# Antibody substitutions against a Neiella TusA family sulfurtransferase

The target is a sulfurtransferase TusA family protein from Neiella.

Target sequence: MNPVLFNALHLVCPEFQIQMRRHLAKQPVGQLVHIQTKAPNAERDVRLYAAHSNHKVVACQKEQTVTHIMVKIGAS

Starting antibody Fv, numbered sequentially along each chain: VH: EVQLVESGGGLVQPGGSLRLSCATSGYTFSDRPYHWVRQAPGKGLEWVASIRPSSGTTNYNQRFKGRFTISLDKSKRTAYLQMNSLRAEDTAVYYCASTGRFLDEYWGQGTLVTVSS VL: DIQMTQSPSSLSASVGDRVTITCRASQSVTEEDSNYLHWYQQKPGKAPKVLISYADILDSGVPSRFSGSGSGTDFTLTISSLQPEDFATYYCQHSYTSVLTFGQGTKVEIK

Computed backbone of the complex, before any changes:
Amino acid sequence: MNPVLFNALHLVCPEFQIQMRRHLAKQPVGQLVHIQTKAPNAERDVRLYAAHSNHKVVACQKEQTVTHIMVKIGAS
Amino acid sequence: EVQLVESGGGLVQPGGSLRLSCATSGYTFSDRPYHWVRQAPGKGLEWVASIRPSSGTTNYNQRFKGRFTISLDKSKRTAYLQMNSLRAEDTAVYYCASTGRFLDEYWGQGTLVTVSS
Amino acid sequence: DIQMTQSPSSLSASVGDRVTITCRASQSVTEEDSNYLHWYQQKPGKAPKVLISYADILDSGVPSRFSGSGSGTDFTLTISSLQPEDFATYYCQHSYTSVLTFGQGTKVEIK
């Protein structure tokens, strides 16, 4: 399983939401994307966008201060 | 590139003790849980214990009733399993694993523990 | 603790057969859309190897004849056309809580 890394450790709200949406929208269908972020409420924001965009949140895991989210890109 | 190497297995008498080691190499130490998983001859996999490096949080399979203790030496990048009051049914291959479900999962080759008179 | 029960415990099959293995958890291992259930393959004398993570994500290098499905408490591993190298023991395992458990295993043998 080889997800493409989206390193968003330097992004805060609202820049995280903007860049996350742009990054996911550019990915081909079926692509696994590993999001790394310190943004507050990141899991909620990603799950809301994924639900709207037919993506699947495969898993979410918090390690220390970093939230890791794996998303599978769906067809619109 | 990432390697896990178990050691410390061998023959031990019932009631004895043994400490297994799991040395890691090939990456900067991370907050991935370390696990011990055992397999008795001809039997299935049995999870034994885990430790999370950042918090030191441990979790145990209650079947072992406090006889086994997992620990970690961060400076040596080595996880340990202290096994006390060993019984014949503890005879197994003991595997160390470092599970990053988002990332690659690594397993060692296993070390054999034989508990017999 | 969450117990994992696999079915069948063993099976015999021929090359080319479709094989289905089920795994039942004693309570849900799903949170929202995320399924914390994994499948492993183990050949004699070797460490286990992950095949499928999060119910349906194939690990790198795993052939497309392997697939996983399910949610909640019921999960399935399918091999669409069994190959000689697929004769092995298969385990399900959850990571939903910090106390992990494996299923008892399913041995797939050639006949």
């Amino acid at each position: 399983m080889n997800p493409v890394l989206f390193n968003a450790l330097h992004l805060v709200c609202p820049e995280f939401q903007i860049q996350m949406r742009r990054h996911l929208a550019k990915q081909p269908v079926g692509q696994l994307v590993h999001i790394q972020t310190k943004a507050p409420n990141a899991e909620r924001d990603v799950r809301l966008y994924a639900a709207h965009s037919n993506h699947k949140v495969v898993a979410c895991q918090k390690e220390q201060t970093v939230t890791h989210i794996m998303v599978k890109i769906g067809a619109s | 590139e990432v390697q896990l190497v178990e050691s410390g297995g061998g023959l031990v008498q019932p009631g004895g003790s043994l400490r297994l080691s799991c040395a890691t190499s090939g990456y900067t130490f991370s907050d991935r849980p370390y696990h011990w998983v055992r397999q008795a001859p001809g039997k299935g996999l049995e999870w034994v214990a885990s430790i999370r490096p950042s918090s030191g949080t441990t979790n145990y399979n209650q079947r072992f009733k406090g006889r086994f203790t997992i620990s970690l030496d961060k400076s040596k990048r080595t996880a340990y399993l202290q096994m006390n009051s060993l019984r014949a049914e503890d005879t197994a291959v003991y595997y160390c694993a470092s599970t990053g479900r988002f990332l690659d999962e690594y397993w060692g080759q296993g070390t054999l523990v034989t508990v017999s008179s | 603790d969450i117990q994992m029960t696999q079915s069948p415990s063993s099976l015999s099959a021929s090359v080319g057969d479709r094989v289905t293995i089920t795994c039942r958890a004693s309570q849900s291992v799903t949170e929202e859309d995320s399924n914390y259930l994994h499948w492993y393959q183990q050949k004699p004398g070797k460490a286990p190897k992950v095949l499928i993570s999060y119910a349906d994500i194939l690990d790198s290098g795993v052939p497309s004849r392997f697939s996983g499905s399910g949610s909640g408490t019921d999960f399935t591993l399918t091999i669409s056309s069994l190959q000689p190298e697929d004769f092995a023991t298969y385990y399900c395992q959850h990571s939903y809580t910090s106390v992990l458990t494996f299923g008892q295993g399913t041995k797939v043998e050639i006949k």

All structures and binding effects described here come from prediction rather than experiment.

## Light-chain serine 34 to leucine

Of the starting design and the mutant taking light-chain serine 34 to leucine, the starting design is predicted to bind far better and remains the working design. This CDR-L1 serine hydrogen-bonds to target Arg47 and the backbone of target Val57 and Val58. The mutant cannot be placed reliably, but leucine is larger and has no hydroxyl, so it probably suits this polar site poorly.

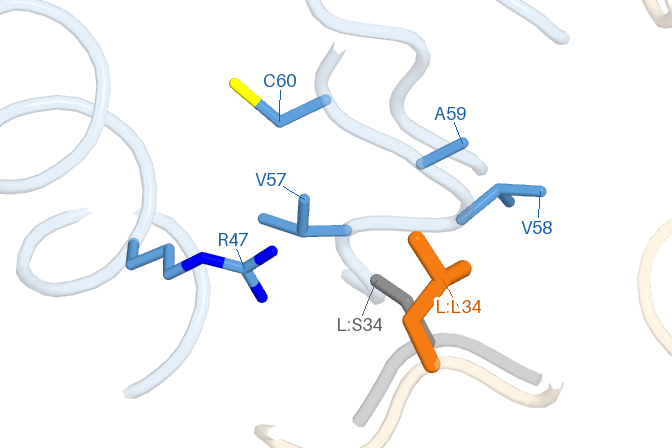
Light-chain serine 34 to leucine, overlaid on the earlier pose, with the old side chain gray, the new one orange and target residues, including Arg47, Val57 and Val58, blue. Dashes in these pictures mark polar contacts in a single prediction; a bond that most other predictions lack is treated as absent in the text.

## Heavy-chain serine 54 to arginine and phenylalanine 102 to histidine; light-chain aspartate 33 to tyrosine

This mutant's predicted affinity sinks far below the working design's, and its binding geometry is uncertain. Heavy-chain Phe102, in CDR-H3, ordinarily rests against target His34, Ala59, Gln61, His68, Ile69 and Met70, whereas the other two residues make only glancing contacts. A smaller, more polar histidine may cover that patch poorly, although the three effects cannot be separated.

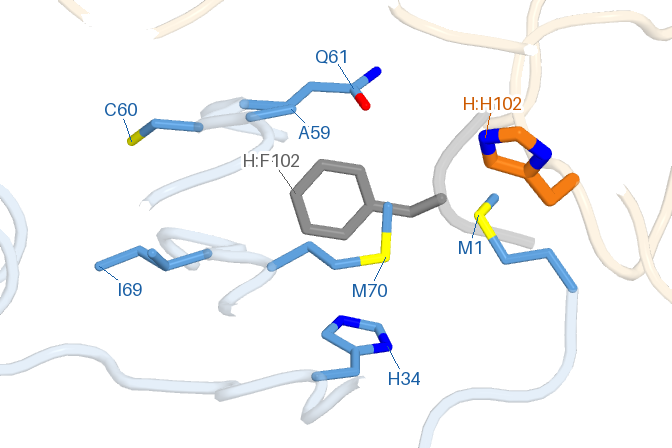
Heavy-chain phenylalanine 102 to histidine, overlaid on the earlier pose beside target His34, Ala59 and Met70.

## Light-chain glutamate 32 to alanine and tyrosine 36 to tryptophan

With these CDR-L1 substitutions, the complex is predicted to form less readily. Light-chain Glu32 lies against target Arg47, which alanine hardly reaches. Light-chain Tyr36 contacts target Ala59 and hydrogen-bonds to the backbone of target Cys60, while tryptophan, lacking the hydroxyl, only grazes both. Light-chain Ser34 also loses its bond to target Arg47. A new contact between heavy-chain Asp31 and target Gln64 apparently fails to compensate.

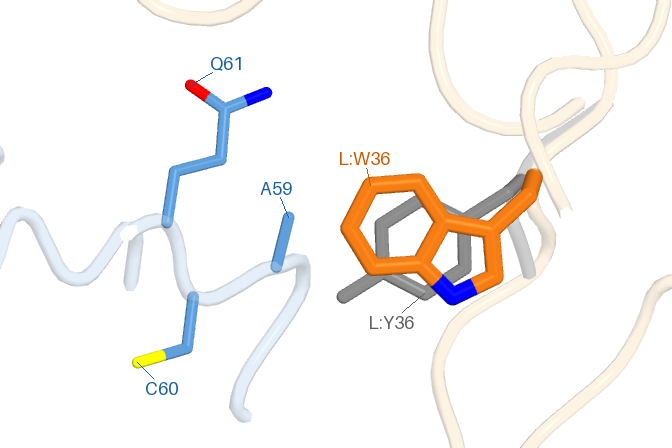
Light-chain tyrosine 36 to tryptophan beside target Ala59, Cys60 and Gln61.

## Light-chain serine 34 to tyrosine

If the binder takes on tyrosine at light-chain position 34, its engagement is expected to be severely impaired. No dependable bound arrangement emerges. Tyrosine keeps a hydroxyl, but probably holds it too far out to reproduce serine's bonds to target Arg47 and the nearby backbone. Together with leucine, it suggests that this site has little spare room.

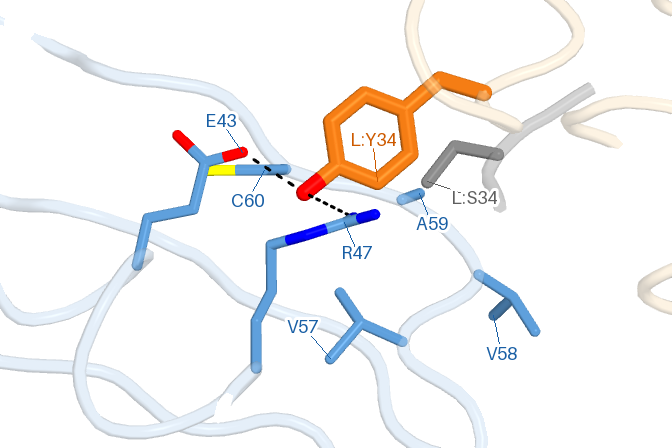
Light-chain serine 34 to tyrosine beside target Arg47, Val57 and Val58.

## Light-chain aspartate 59 to glutamate

Between the working design and this CDR-L2 mutant, the better predicted binder is the mutant. Light-chain Asp59 has no consistent target contact, while glutamate, one methylene longer with the same charge, just brushes target Met1. So faint a contact does not explain the gain. Light-chain Glu59 enters the working design.

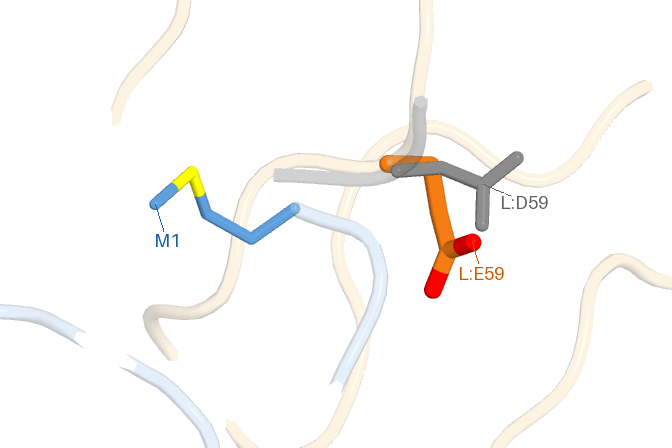
Light-chain aspartate 59 to glutamate beside target Met1.

## Heavy-chain arginine 101 to glutamate and phenylalanine 102 to valine

Computed affinity falls far below the working design's with this CDR-H3 pair, and the mutant has no trustworthy placement. Heavy-chain Arg101 normally forms a salt bridge with target Glu63 and a hydrogen bond with target His68. Glutamate would put like charges together, and valine would fill much less of the patch beneath heavy-chain Phe102. Either could contribute to the loss.

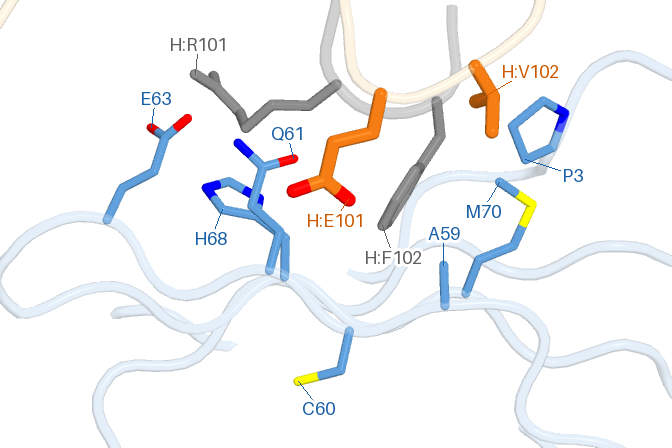
Heavy-chain arginine 101 to glutamate and phenylalanine 102 to valine, overlaid on the earlier pose beside target Glu63, His68 and Met70.

## Light-chain aspartate 33, tyrosine 54 and leucine 58, each to tryptophan

With three new tryptophans, the modelled complex forms far less readily. In the working design, light-chain Tyr54 of CDR-L2 lies against target Val58, Ala59 and Met70. Light-chain Asp33 skims target Arg47, Lys56 and Val57, and light-chain Leu58 skims target Met1. The large rings may crowd the interface, but there is no reliable mutant structure to show where.

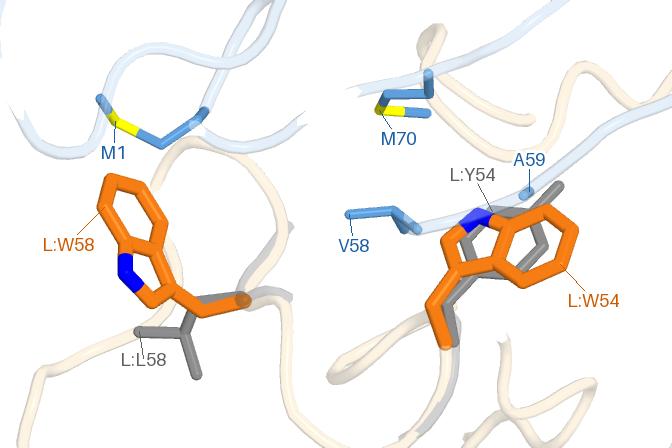
Light-chain tyrosine 54 and leucine 58 to tryptophan, overlaid on the earlier pose beside target Met1, Val58, Ala59 and Met70.

## Heavy-chain serine 55 to proline, arginine 101 to asparagine and aspartate 104 to glycine

These substitutions are predicted to weaken engagement greatly. Heavy-chain Asn101, short and neutral, gives up arginine's bonds to target Glu63 and His68 and merely brushes target Gln61. Heavy-chain positions 55 and 104 lose faint contacts with target Gln64 and Asn2, respectively, although heavy-chain Leu103 now meets target His68. The lost bonds may matter, as may the effects of proline and glycine on loop shape.

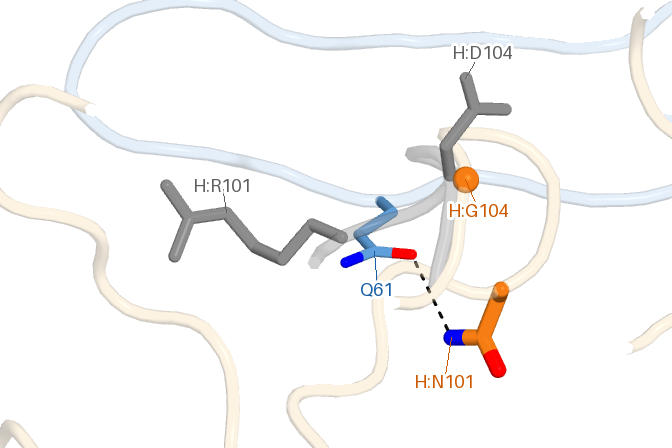
Heavy-chain arginine 101 to asparagine and aspartate 104 to glycine near target Gln61, with the old binder overlaid on the new pose.

## Heavy-chain serine 55 to aspartate; light-chain tyrosine 36 to leucine

Of this mutant and the working design, the working design is by far the better predicted binder. Neither new residue keeps a stable target contact. Heavy-chain Ser55 has only a slight touch on target Gln64 to lose, whereas light-chain Tyr36 supplies packing against target Ala59 and a bond to the target Cys60 backbone. Losing the tyrosine is the likelier cause, though it is not tested alone.

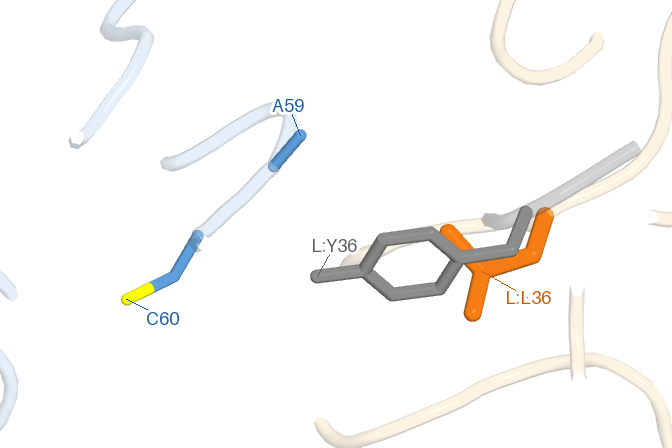
Light-chain tyrosine 36 to leucine beside target Ala59 and Cys60.

## Heavy-chain serine 55 to threonine; light-chain glutamate 32 to tyrosine

This mutant's predicted affinity rises above the working design's. In CDR-H2, heavy-chain Thr55 adds a methyl group and turns a glancing contact with target Gln64 into packing. Light-chain Tyr32 lies against target Arg47 as glutamate does, and its ring may suit arginine's flat, charged end. Meanwhile, light-chain Glu31 approaches the like-charged target Glu43, and light-chain Ser34 loses its bond to the target Val58 backbone. Both substitutions carry forward, with their separate contributions unknown.

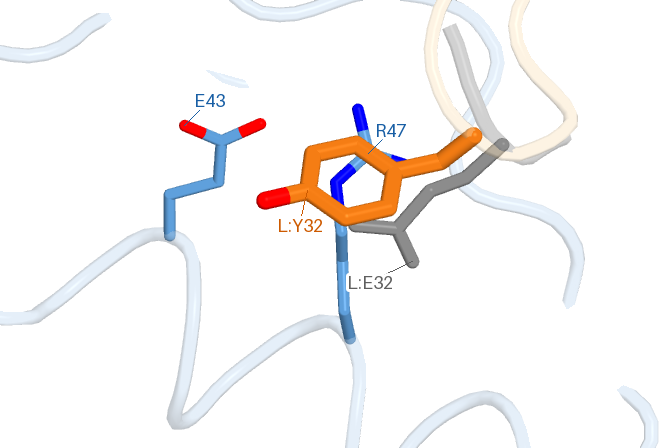
Light-chain glutamate 32 to tyrosine beside target Glu43 and Arg47.

## Heavy-chain arginine 101 to isoleucine; light-chain glutamate 31 to tyrosine and asparagine 35 to histidine

Upon these substitutions, the complex is predicted to form more readily, and all three join the working design. Heavy-chain Ile101 gives up arginine's salt bridge and hydrogen bond but fits against target Gln61, Glu63 and His68. Light-chain Tyr31 removes a negative charge near target Glu43 and rests against target Arg47. Light-chain His35, like asparagine, only grazes target Lys56 and Val58.

Nearby, the backbone of heavy-chain Phe102 gains a hydrogen bond to target Gln61, and light-chain Asp33 meets target Lys56 and bonds to the target Val57 backbone. Some contacts disappear, including heavy-chain Arg52's salt bridge to target Glu63 and heavy-chain Thr55's packing against target Gln64. Better fit and reduced repulsion plausibly outweigh these losses. In this combination, heavy-chain position 101 evidently needs no positive charge.

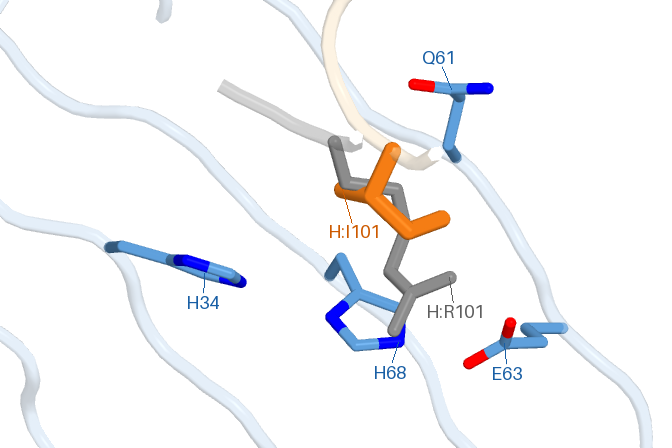
Heavy-chain arginine 101 to isoleucine beside target Gln61, Glu63 and His68.

## Heavy-chain serine 54 to threonine

With threonine at this CDR-H2 position, engagement is expected to be roughly preserved. Heavy-chain Ser54 sits against target Gln64, while threonine scarcely reaches it, suggesting that this contact contributes little. The working design keeps serine.

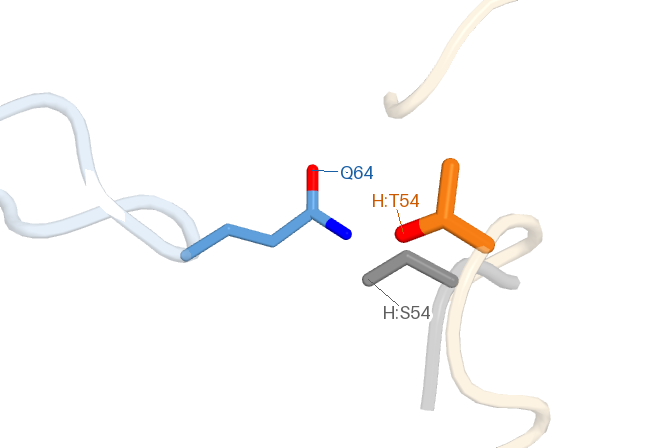
Heavy-chain serine 54 to threonine beside target Gln64.

## Heavy-chain phenylalanine 102 to tyrosine; light-chain tyrosine 36 to tryptophan and serine 53 to valine

The better predicted binder here is the working design, by a wide margin. Heavy-chain Tyr102 retains packing only with target His34 and His68, perhaps because its hydroxyl is hard to accommodate. Light-chain Trp36 again loses the bond to the target Cys60 backbone, and light-chain framework position 53 loses a faint touch on target Met1. Light-chain Asp33 also loses its salt bridge with target Arg47. No single substitution can be assigned the blame.

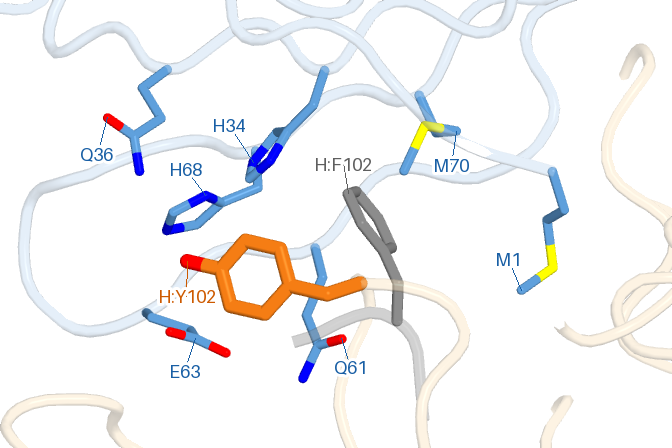
Heavy-chain phenylalanine 102 to tyrosine beside target His34, Gln61, His68 and Met70.

## Light-chain glutamate 59 to aspartate

This reversal leaves predicted affinity about level with the working design's. Aspartate loses glutamate's marginal contact with target Met1, so the earlier advantage may depend on the surrounding sequence. Light-chain Glu59 stays.

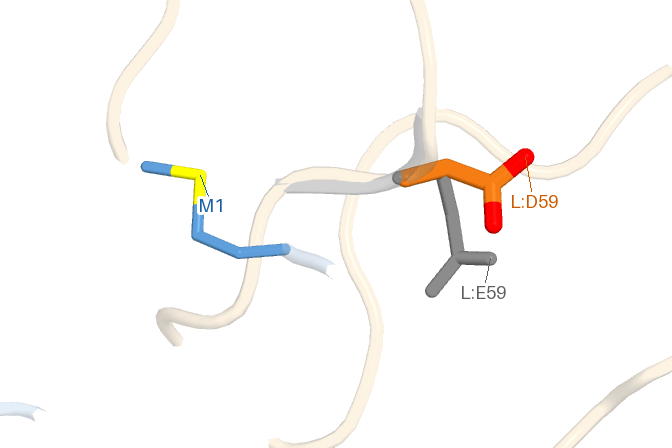
Light-chain glutamate 59 to aspartate beside target Met1.

## Heavy-chain glutamate 105 to aspartate; light-chain tyrosine 32 to phenylalanine and glutamate 59 to glutamine

If the binder takes on these substitutions, its engagement is predicted to be impaired. Their own contacts do not explain why: heavy-chain position 105 still lacks a steady partner, light-chain Phe32 still lies against target Arg47, and light-chain Gln59 still brushes target Met1. The effect may be indirect, since heavy-chain Phe102 loses its hold on target Gln61 and light-chain Leu58 loses a backbone hydrogen bond with target Met1.

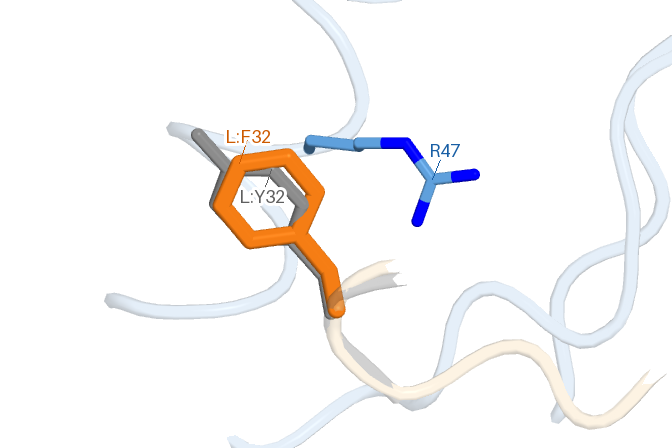
Light-chain tyrosine 32 to phenylalanine beside target Arg47.

## The final design and what the target wants

The best design carries heavy-chain Thr55 and Ile101 with light-chain Tyr31, Tyr32, His35 and Glu59. It is predicted to bind far better than the start, with a confidently modelled interface.

Final sequences: VH: EVQLVESGGGLVQPGGSLRLSCATSGYTFSDRPYHWVRQAPGKGLEWVASIRPSTGTTNYNQRFKGRFTISLDKSKRTAYLQMNSLRAEDTAVYYCASTGIFLDEYWGQGTLVTVSS VL: DIQMTQSPSSLSASVGDRVTITCRASQSVTYYDSHYLHWYQQKPGKAPKVLISYADILESGVPSRFSGSGSGTDFTLTISSLQPEDFATYYCQHSYTSVLTFGQGTKVEIK

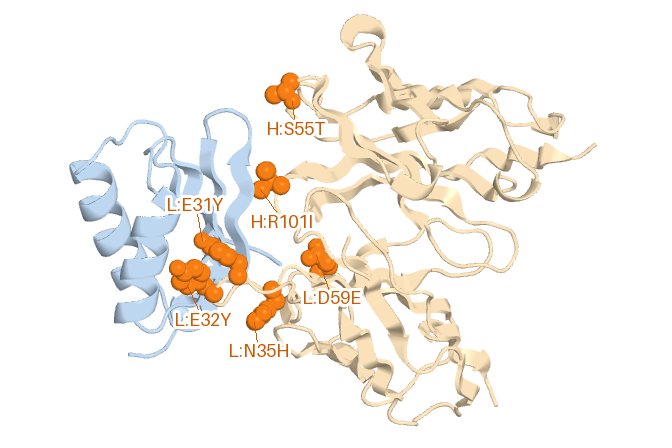
The final complex, with the target pale blue, the binder pale orange and side chains that differ from the start as orange spheres.

On the heavy chain, the predictions favor phenylalanine at 102, covering the target patch around His34, Ala59 and Met70. Beside it, position 101 appears to suit a side chain that packs against target Gln61, Glu63 and His68, as isoleucine does.

On the light chain, they favor small, polar Ser34 and the hydroxyl-bearing ring of Tyr36, both bonding to the target backbone. Light-chain Tyr31, Tyr32 and Asp33 surround target Arg47 with aromatic surface and negative charge. Light-chain Tyr54 and Ile57 supply nonpolar cover for target Val58, while light-chain Asp56 pairs with target Lys56.

The predictions most directly discourage bulk at light-chain 34. On the weaker evidence of combined substitutions, they also discourage replacing heavy-chain Phe102 or light-chain Tyr36, putting glutamate or asparagine at heavy-chain 101, and loading the light-chain loops with tryptophan.